# A nanobody against a Streptomyces DUF6193 protein

The target, a DUF6193 family natural product biosynthesis protein from an unclassified Streptomyces, possibly a single domain of it: MESIEEEAGSADESVAAKWADVLSCDPDLIDRAVPRTAYSHLSLRQFYPMVGHGVLFLRRSTRWPYARDVATAYPLFKGGYRVFRDSDRTELGEVDTVEEAYALIAAHLPDDCGRPSR

The starting nanobody: QVQLVESGGGSVQAGGSLRLSCAASGNTSSVEAYGWFRQAPGKEREGVAALDKKPDFAYYADSVKGRFTVSLDNAKNTVYLQMNSLKPEDTALYYCAAAVNFDPLFGLMPGEYDYWGQGTQVTVSA

The predicted pose of the binder on its target:
Amino acid sequence: MESIEEEAGSADESVAAKWADVLSCDPDLIDRAVPRTAYSHLSLRQFYPMVGHGVLFLRRSTRWPYARDVATAYPLFKGGYRVFRDSDRTELGEVDTVEEAYALIAAHLPDDCGRPSR
Amino acid sequence: QVQLVESGGGSVQAGGSLRLSCAASGNTSSVEAYGWFRQAPGKEREGVAALDKKPDFAYYADSVKGRFTVSLDNAKNTVYLQMNSLKPEDTALYYCAAAVNFDPLFGLMPGEYDYWGQGTQVTVSA
């Protein structure tokens, strides 16, 4: 393991702390099934979770400007999710369940998503 | 360049309804989202509603949730704010705004928007 990963440990700690907050947040802010399902995907745990307007946003940086190339599951009024990537304004699909939504998100991660924020 | 013109403001008694319109012109294909904002005398401009066009996702300030609805008529390039069950606290100058590079996380913040109308007054009497 390169020492670079150890030097980024405080950024990893910030992401882990934010996940703990989001996973235990007020259910009136977001359906808790959403962050729990996102967290079940190991590839998504590296991203900084932000909750707003009943939606979970996964960002590749802990500070602005946030790259918006990890797709978002937008809840539909009648149930289900529209999965949308804001960076290129692309709809990846409409799905019925949160599990399908995060499977789709995890399958469409950016090519260089493994690099830590520097 | 995007130009926004609000209309539909006026006076109404509490419990009434109004529909605000915002006619968008210019390079409207570049607009990613529209927002409605309001400013009462002596207060900061506050976000009321946002509509993210491509995901077709609308959301609202807590104070108006369930009473107000934002919508877009793409054919007319016109954004609407349907305001029901109006309260005296809703009295304000209402602004339409458009964003060309929109982060929905910040869609109720004025700084996210690039183009603004001049506003239309809504007055709700007891």

Residues are numbered sequentially along each chain, not by an antibody scheme. All structures and outcomes here were computed, and none was measured.

The site spanned several target strands and loops. The binder's CDR2 lay against target Val55, Tyr74, Pro75 and Phe84, while CDR3 reached target Met50, Phe57, Arg59 and Arg68. Both loops touched target His53, and CDR1 joined CDR2 at target Arg89.

## 1. Y59L and D103I

Due to Y59L and D103I, the predicted interaction was severely undermined. Leucine still met target His53, as tyrosine had. Isoleucine, however, could not replace the salt bridge from binder Asp103 to target Arg59, and hydrogen bonds to target Arg68 and Arg89 also vanished. The missing charge was a plausible cause, though neither swap was tested alone.

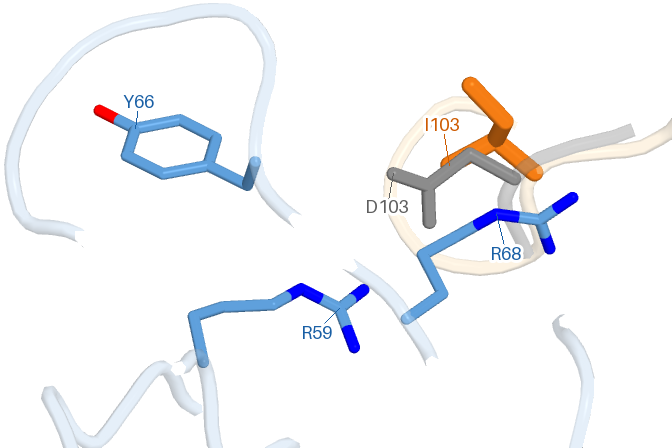
D103I with target Arg59, Tyr66 and Arg68, showing the old side chain in gray, the new in orange and the target in blue. Only one of the repeated predictions is pictured each time, with dashes for its possible hydrogen bonds; the description keeps to bonds found in a majority of the models.

## 2. K54W and P104Y

In silico, the affinity of the K54W and P104Y variant fell far below the incumbent's. Binder Lys54 had rested on target Phe84 and Arg89, and Pro104 on target Phe57 and Asp86. No reliable pose emerged, so crowding by the larger rings could only be conjectured.

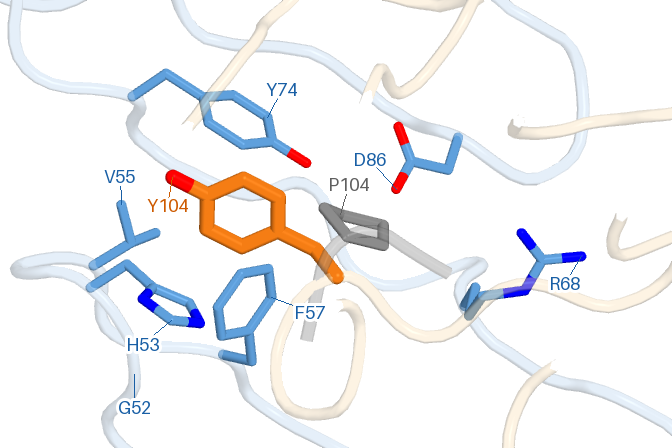
P104Y with nearby target residues, including His53, Phe57 and Asp86.

## 3. N101D and G107P

Next came N101D and G107P, which helped predicted binding. At binder position 101, a hydrogen bond to target Arg68 became a salt bridge, adding charge attraction with little change in size. Pro107 settled against target His53, which glycine had only grazed, and may have stiffened CDR3. Binder Leu105 gained contact with target Arg59, although it and Leu108 loosened their hold on His53. Both swaps were carried forward.

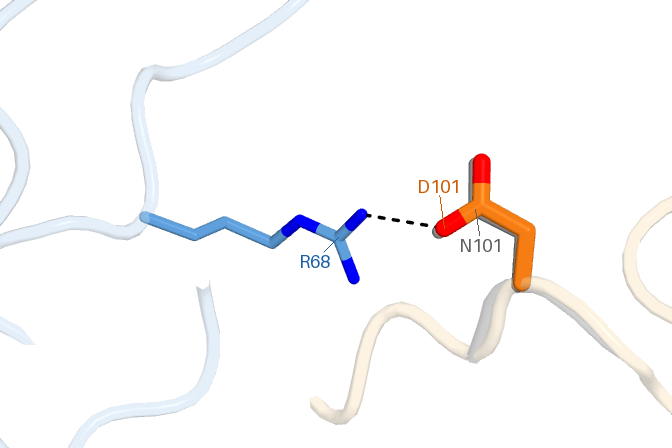
N101D beside target Arg68.

## 4. F57Y and D103E

According to the structural model, F57Y and D103E increased binding. Binder Tyr57 preserved the ring's contacts with target Val55, Tyr74 and Pro75, and added a hydrogen bond to the backbone of target His53. The longer Glu103 kept the salt bridge to target Arg59 while leaning on target Trp64 instead of Arg68. The pair entered the incumbent, with the credit undivided.

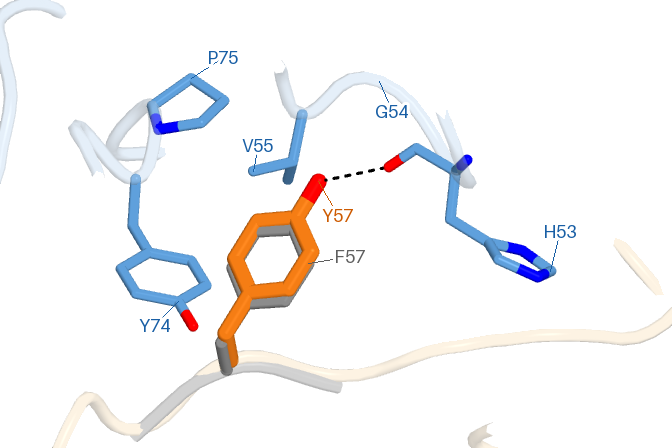
F57Y with target His53, Gly54, Val55, Tyr74 and Pro75.

## 5. Y59W and L105F

Predicted binding after Y59W and L105F was much weaker. Binder Trp59 reached target Tyr74 as well as His53. Phe105 stayed on target Met50 and Phe57 but traded Arg59 and Tyr66 for Val51 and Gly52. Binder Tyr57 lost its hydrogen bond to His53, suggesting that the added bulk disturbed the fit.

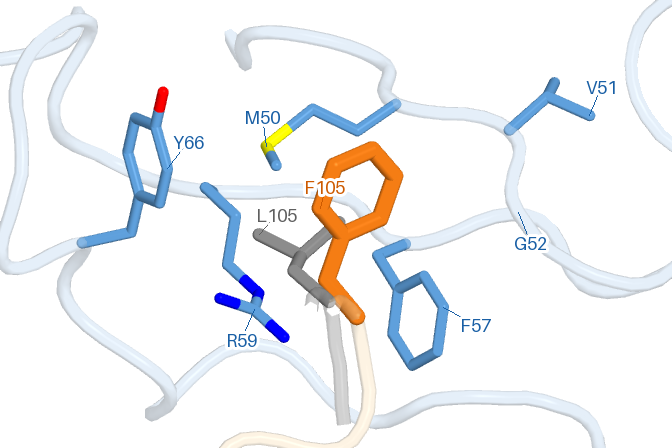
L105F with target Met50, Val51, Gly52, Phe57, Arg59 and Tyr66.

## 6. K53Y and F106I

With K53Y and F106I, the modelled interaction was weakened. Binder residue 53 only brushed target Arg89 in either form, and Ile106 lay against target Trp64 as phenylalanine had. These contacts did not explain the decline.

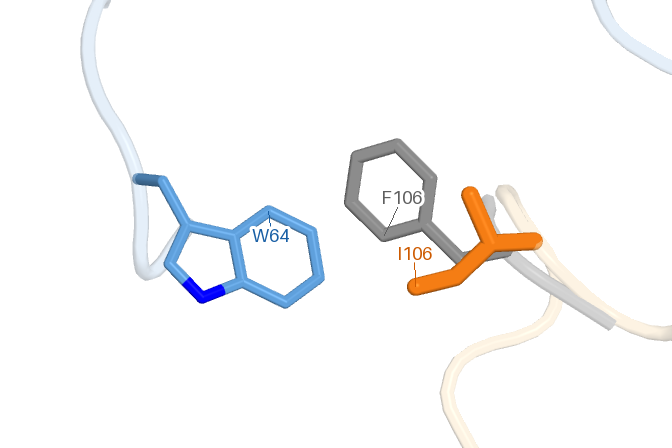
F106I beside target Trp64.

## 7. Y57P and D101E

The computed affinity of the Y57P and D101E variant declined steeply, and no dependable pose was found. Proline lacked the aromatic ring and hydroxyl that binder Tyr57 had presented to the target, and may also have distorted CDR2. Glu101 retained the charge that had paired with target Arg68, but its own effect could not be separated.

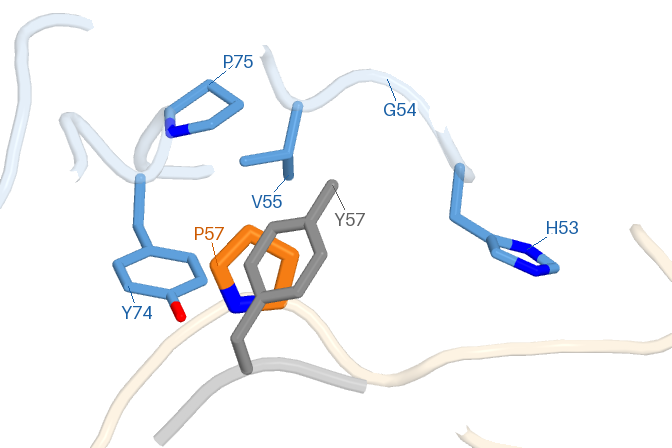
Y57P laid onto the earlier design's pose, with target His53, Val55, Tyr74 and Pro75.

## 8. D52E and Y57F

D52E and Y57F together hurt predicted binding badly. Binder Glu52 lost the aspartate's salt bridge to target Arg89 yet remained near the like charge of target Asp86. Binder Glu32 and Lys54 also lost contacts with Arg89. Binder Phe57 kept its packing but had no hydroxyl for the backbone of target His53. Two conservative swaps had thus each removed a polar link.

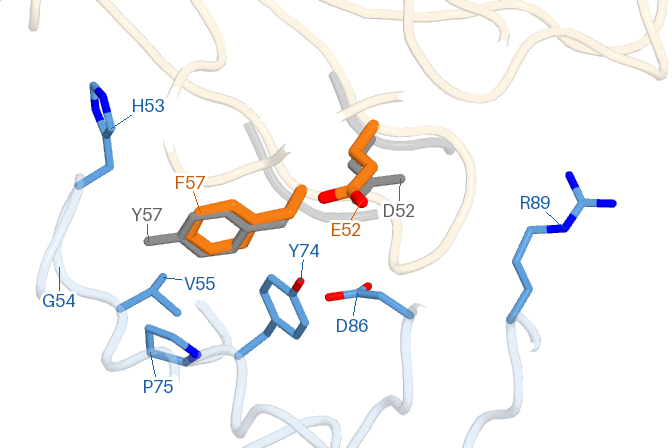
Y57F and D52E with target His53, Val55, Tyr74, Asp86 and Arg89.

## 9. D56E and Y59R

In the model, D56E and Y59R sharply decreased binding and left the pose uncertain. Binder Asp56 had made only glancing contact with target Arg82, whereas Tyr59 had rested on target His53. A flexible cation may have been a poor substitute for that ring at an arginine-rich site.

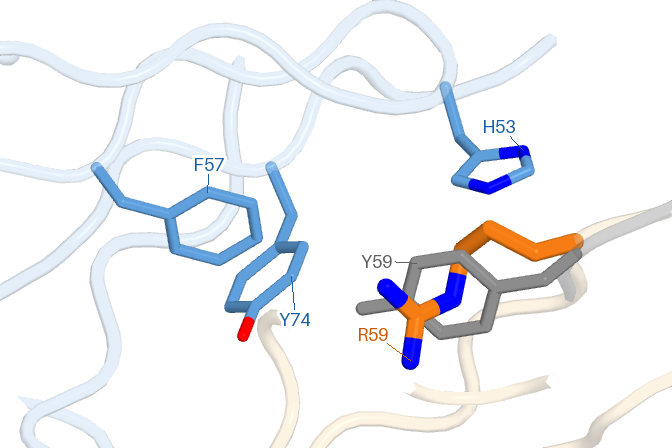
Y59R laid onto the earlier design's pose, with target His53, Phe57 and Tyr74.

## 10. D52F and Y59R

Binding after D52F and Y59R was predicted to be far weaker, again without a trustworthy pose. Phenylalanine removed the charge that had linked binder Asp52 to target Arg89. The recurrence of Y59R cast suspicion on that swap without isolating it.

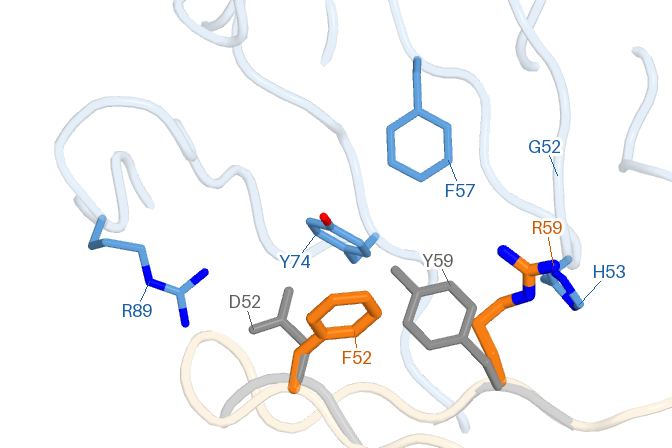
D52F and Y59R laid onto the earlier design's pose, with target His53, Phe57, Tyr74 and Arg89.

## 11. Y57P and P107G

Owing to Y57P and P107G, the computed interaction was greatly undermined, and the binder could not be placed with confidence. Both original side chains had engaged target His53. Gly107 had been compatible with a pose in the starting design, which made Pro57 the likelier disruption.

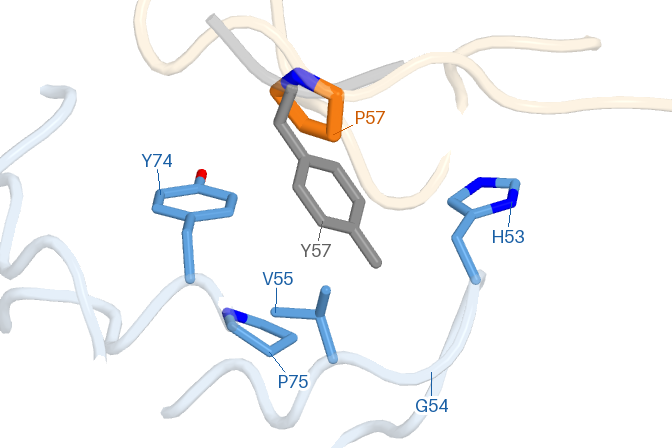
Y57P with target His53, Gly54, Val55, Tyr74 and Pro75.

## 12. P107L and L108G

In silico, the P107L and L108G variant's affinity dropped well below the incumbent's. Binder Leu107 still met target His53, while Gly108 gave up an already marginal contact there. Binder Pro104 gained contacts with target His53 and Arg68, but Leu105 left target Arg59 and Glu32 lost contacts with target Arg89. Removing a proline and adding a glycine may have made CDR3 too flexible.

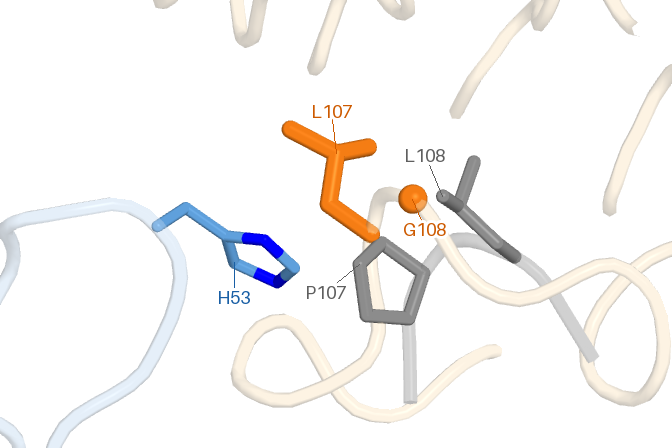
P107L and L108G beside target His53.

## 13. P55I and E103D

The pairing of P55I and E103D hurt predicted binding. Binder Ile55 kept proline's contacts with target Tyr74 and Phe84 and its backbone hydrogen bond to target Arg82, against which it now also packed. Asp103 still paired with target Arg59 but shifted from Trp64 back to Arg68. Binder Lys54 gained a salt bridge to target Asp86 while approaching the like charge of Arg68. Binder Glu32, Asp52 and Lys54 all lost contacts with target Arg89, which may have outweighed the gains.

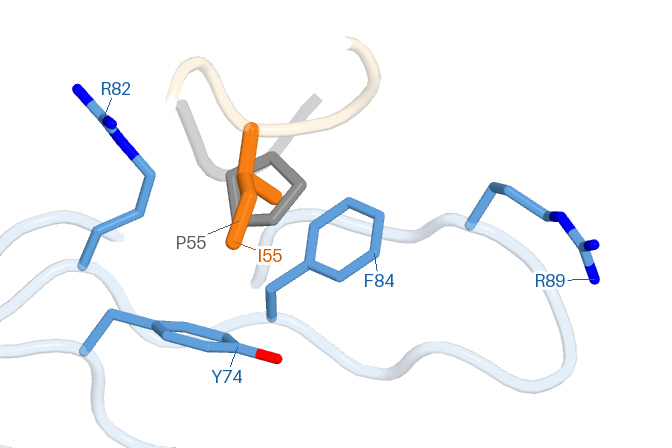
P55I with target Tyr74, Arg82, Phe84 and Arg89.

## 14. E32D and P55V

According to the model, E32D and P55V increased binding. The shorter binder Asp32 kept a salt bridge to target Arg89, gave up glutamate's other contacts there, and avoided the like charge of target Asp86. Binder Val55 made the same contacts as isoleucine had.

Binder Asp52 moved away from both Asp86 and Arg89, while Lys54 paired with Asp86 despite nearby target Arg68 and Arg89. That salt bridge had also appeared in the previous variant, so it could not alone explain the gain; relief of repulsion between acids may have contributed. Both swaps were kept.

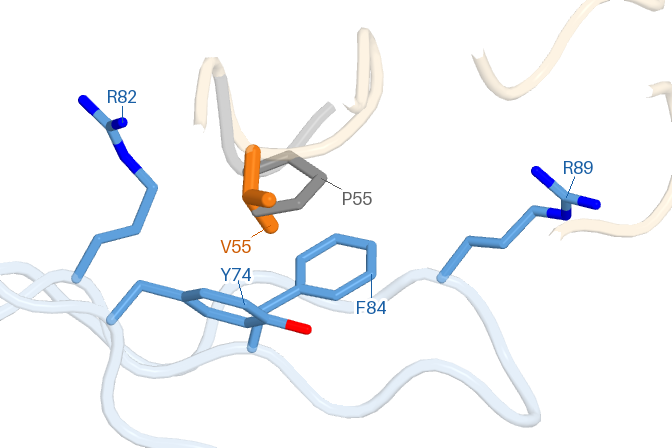
P55V with target Tyr74, Arg82, Phe84 and Arg89.

## 15. D101V and L105F

Expected binding after D101V and L105F was much weaker. Binder Val101 could form no salt bridge and scarcely reached target Arg68. Phe105 again exchanged contact with target Arg59 for Gly52. Binder Lys54 moved clear of the neighbouring target arginines, but this apparently did not compensate.

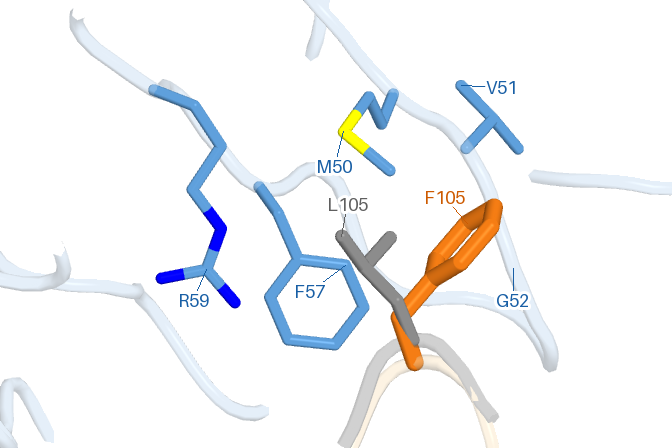
L105F with target Met50, Val51, Gly52, Phe57 and Arg59.

## What the target wants from a binder

The best design was variant 14, which combined E32D, P55V, F57Y, N101D, D103E and G107P. Its interface was modelled with confidence, and its predicted binding was far better than that of the start.

Its sequence: QVQLVESGGGSVQAGGSLRLSCAASGNTSSVDAYGWFRQAPGKEREGVAALDKKVDYAYYADSVKGRFTVSLDNAKNTVYLQMNSLKPEDTALYYCAAAVDFEPLFPLMPGEYDYWGQGTQVTVSA

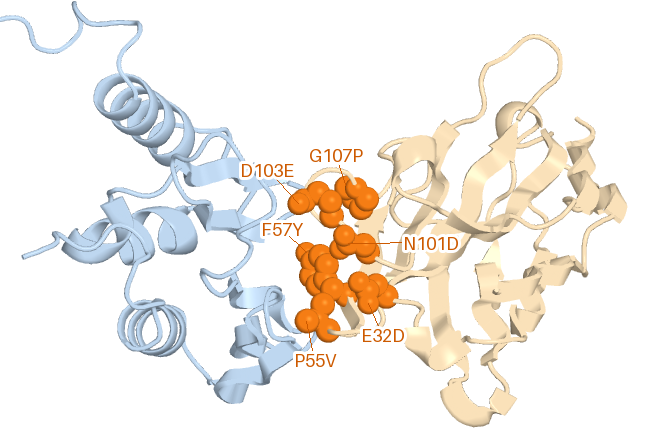
The final complex, with the target in pale blue, the binder in pale orange and side chains that differ from the start as orange spheres.

Because swaps came in pairs, individual preferences remained inferences. The predictions favored acidic binder residues facing the target's arginines: Asp32 at Arg89, Asp101 at Arg68 and Glu103 at Arg59. Binder Lys54 supplied the opposite charge for target Asp86.

Around these, they favored a compact hydrophobic valine at binder position 55, against target Tyr74, Arg82 and Phe84, and tyrosine at 57, offering a ring for packing and a hydroxyl for the backbone of target His53. Binder Tyr59 and Pro107 also rested on His53, while Pro104 and Leu105 covered target Phe57, with the leucine extending to Met50 and Arg59.

The predictions disfavored variants that replaced the acids at binder positions 101 or 103 with hydrophobic residues, put larger rings at 54, 104 or 105, introduced proline at 57, or changed Asp52, Tyr59 or Pro107.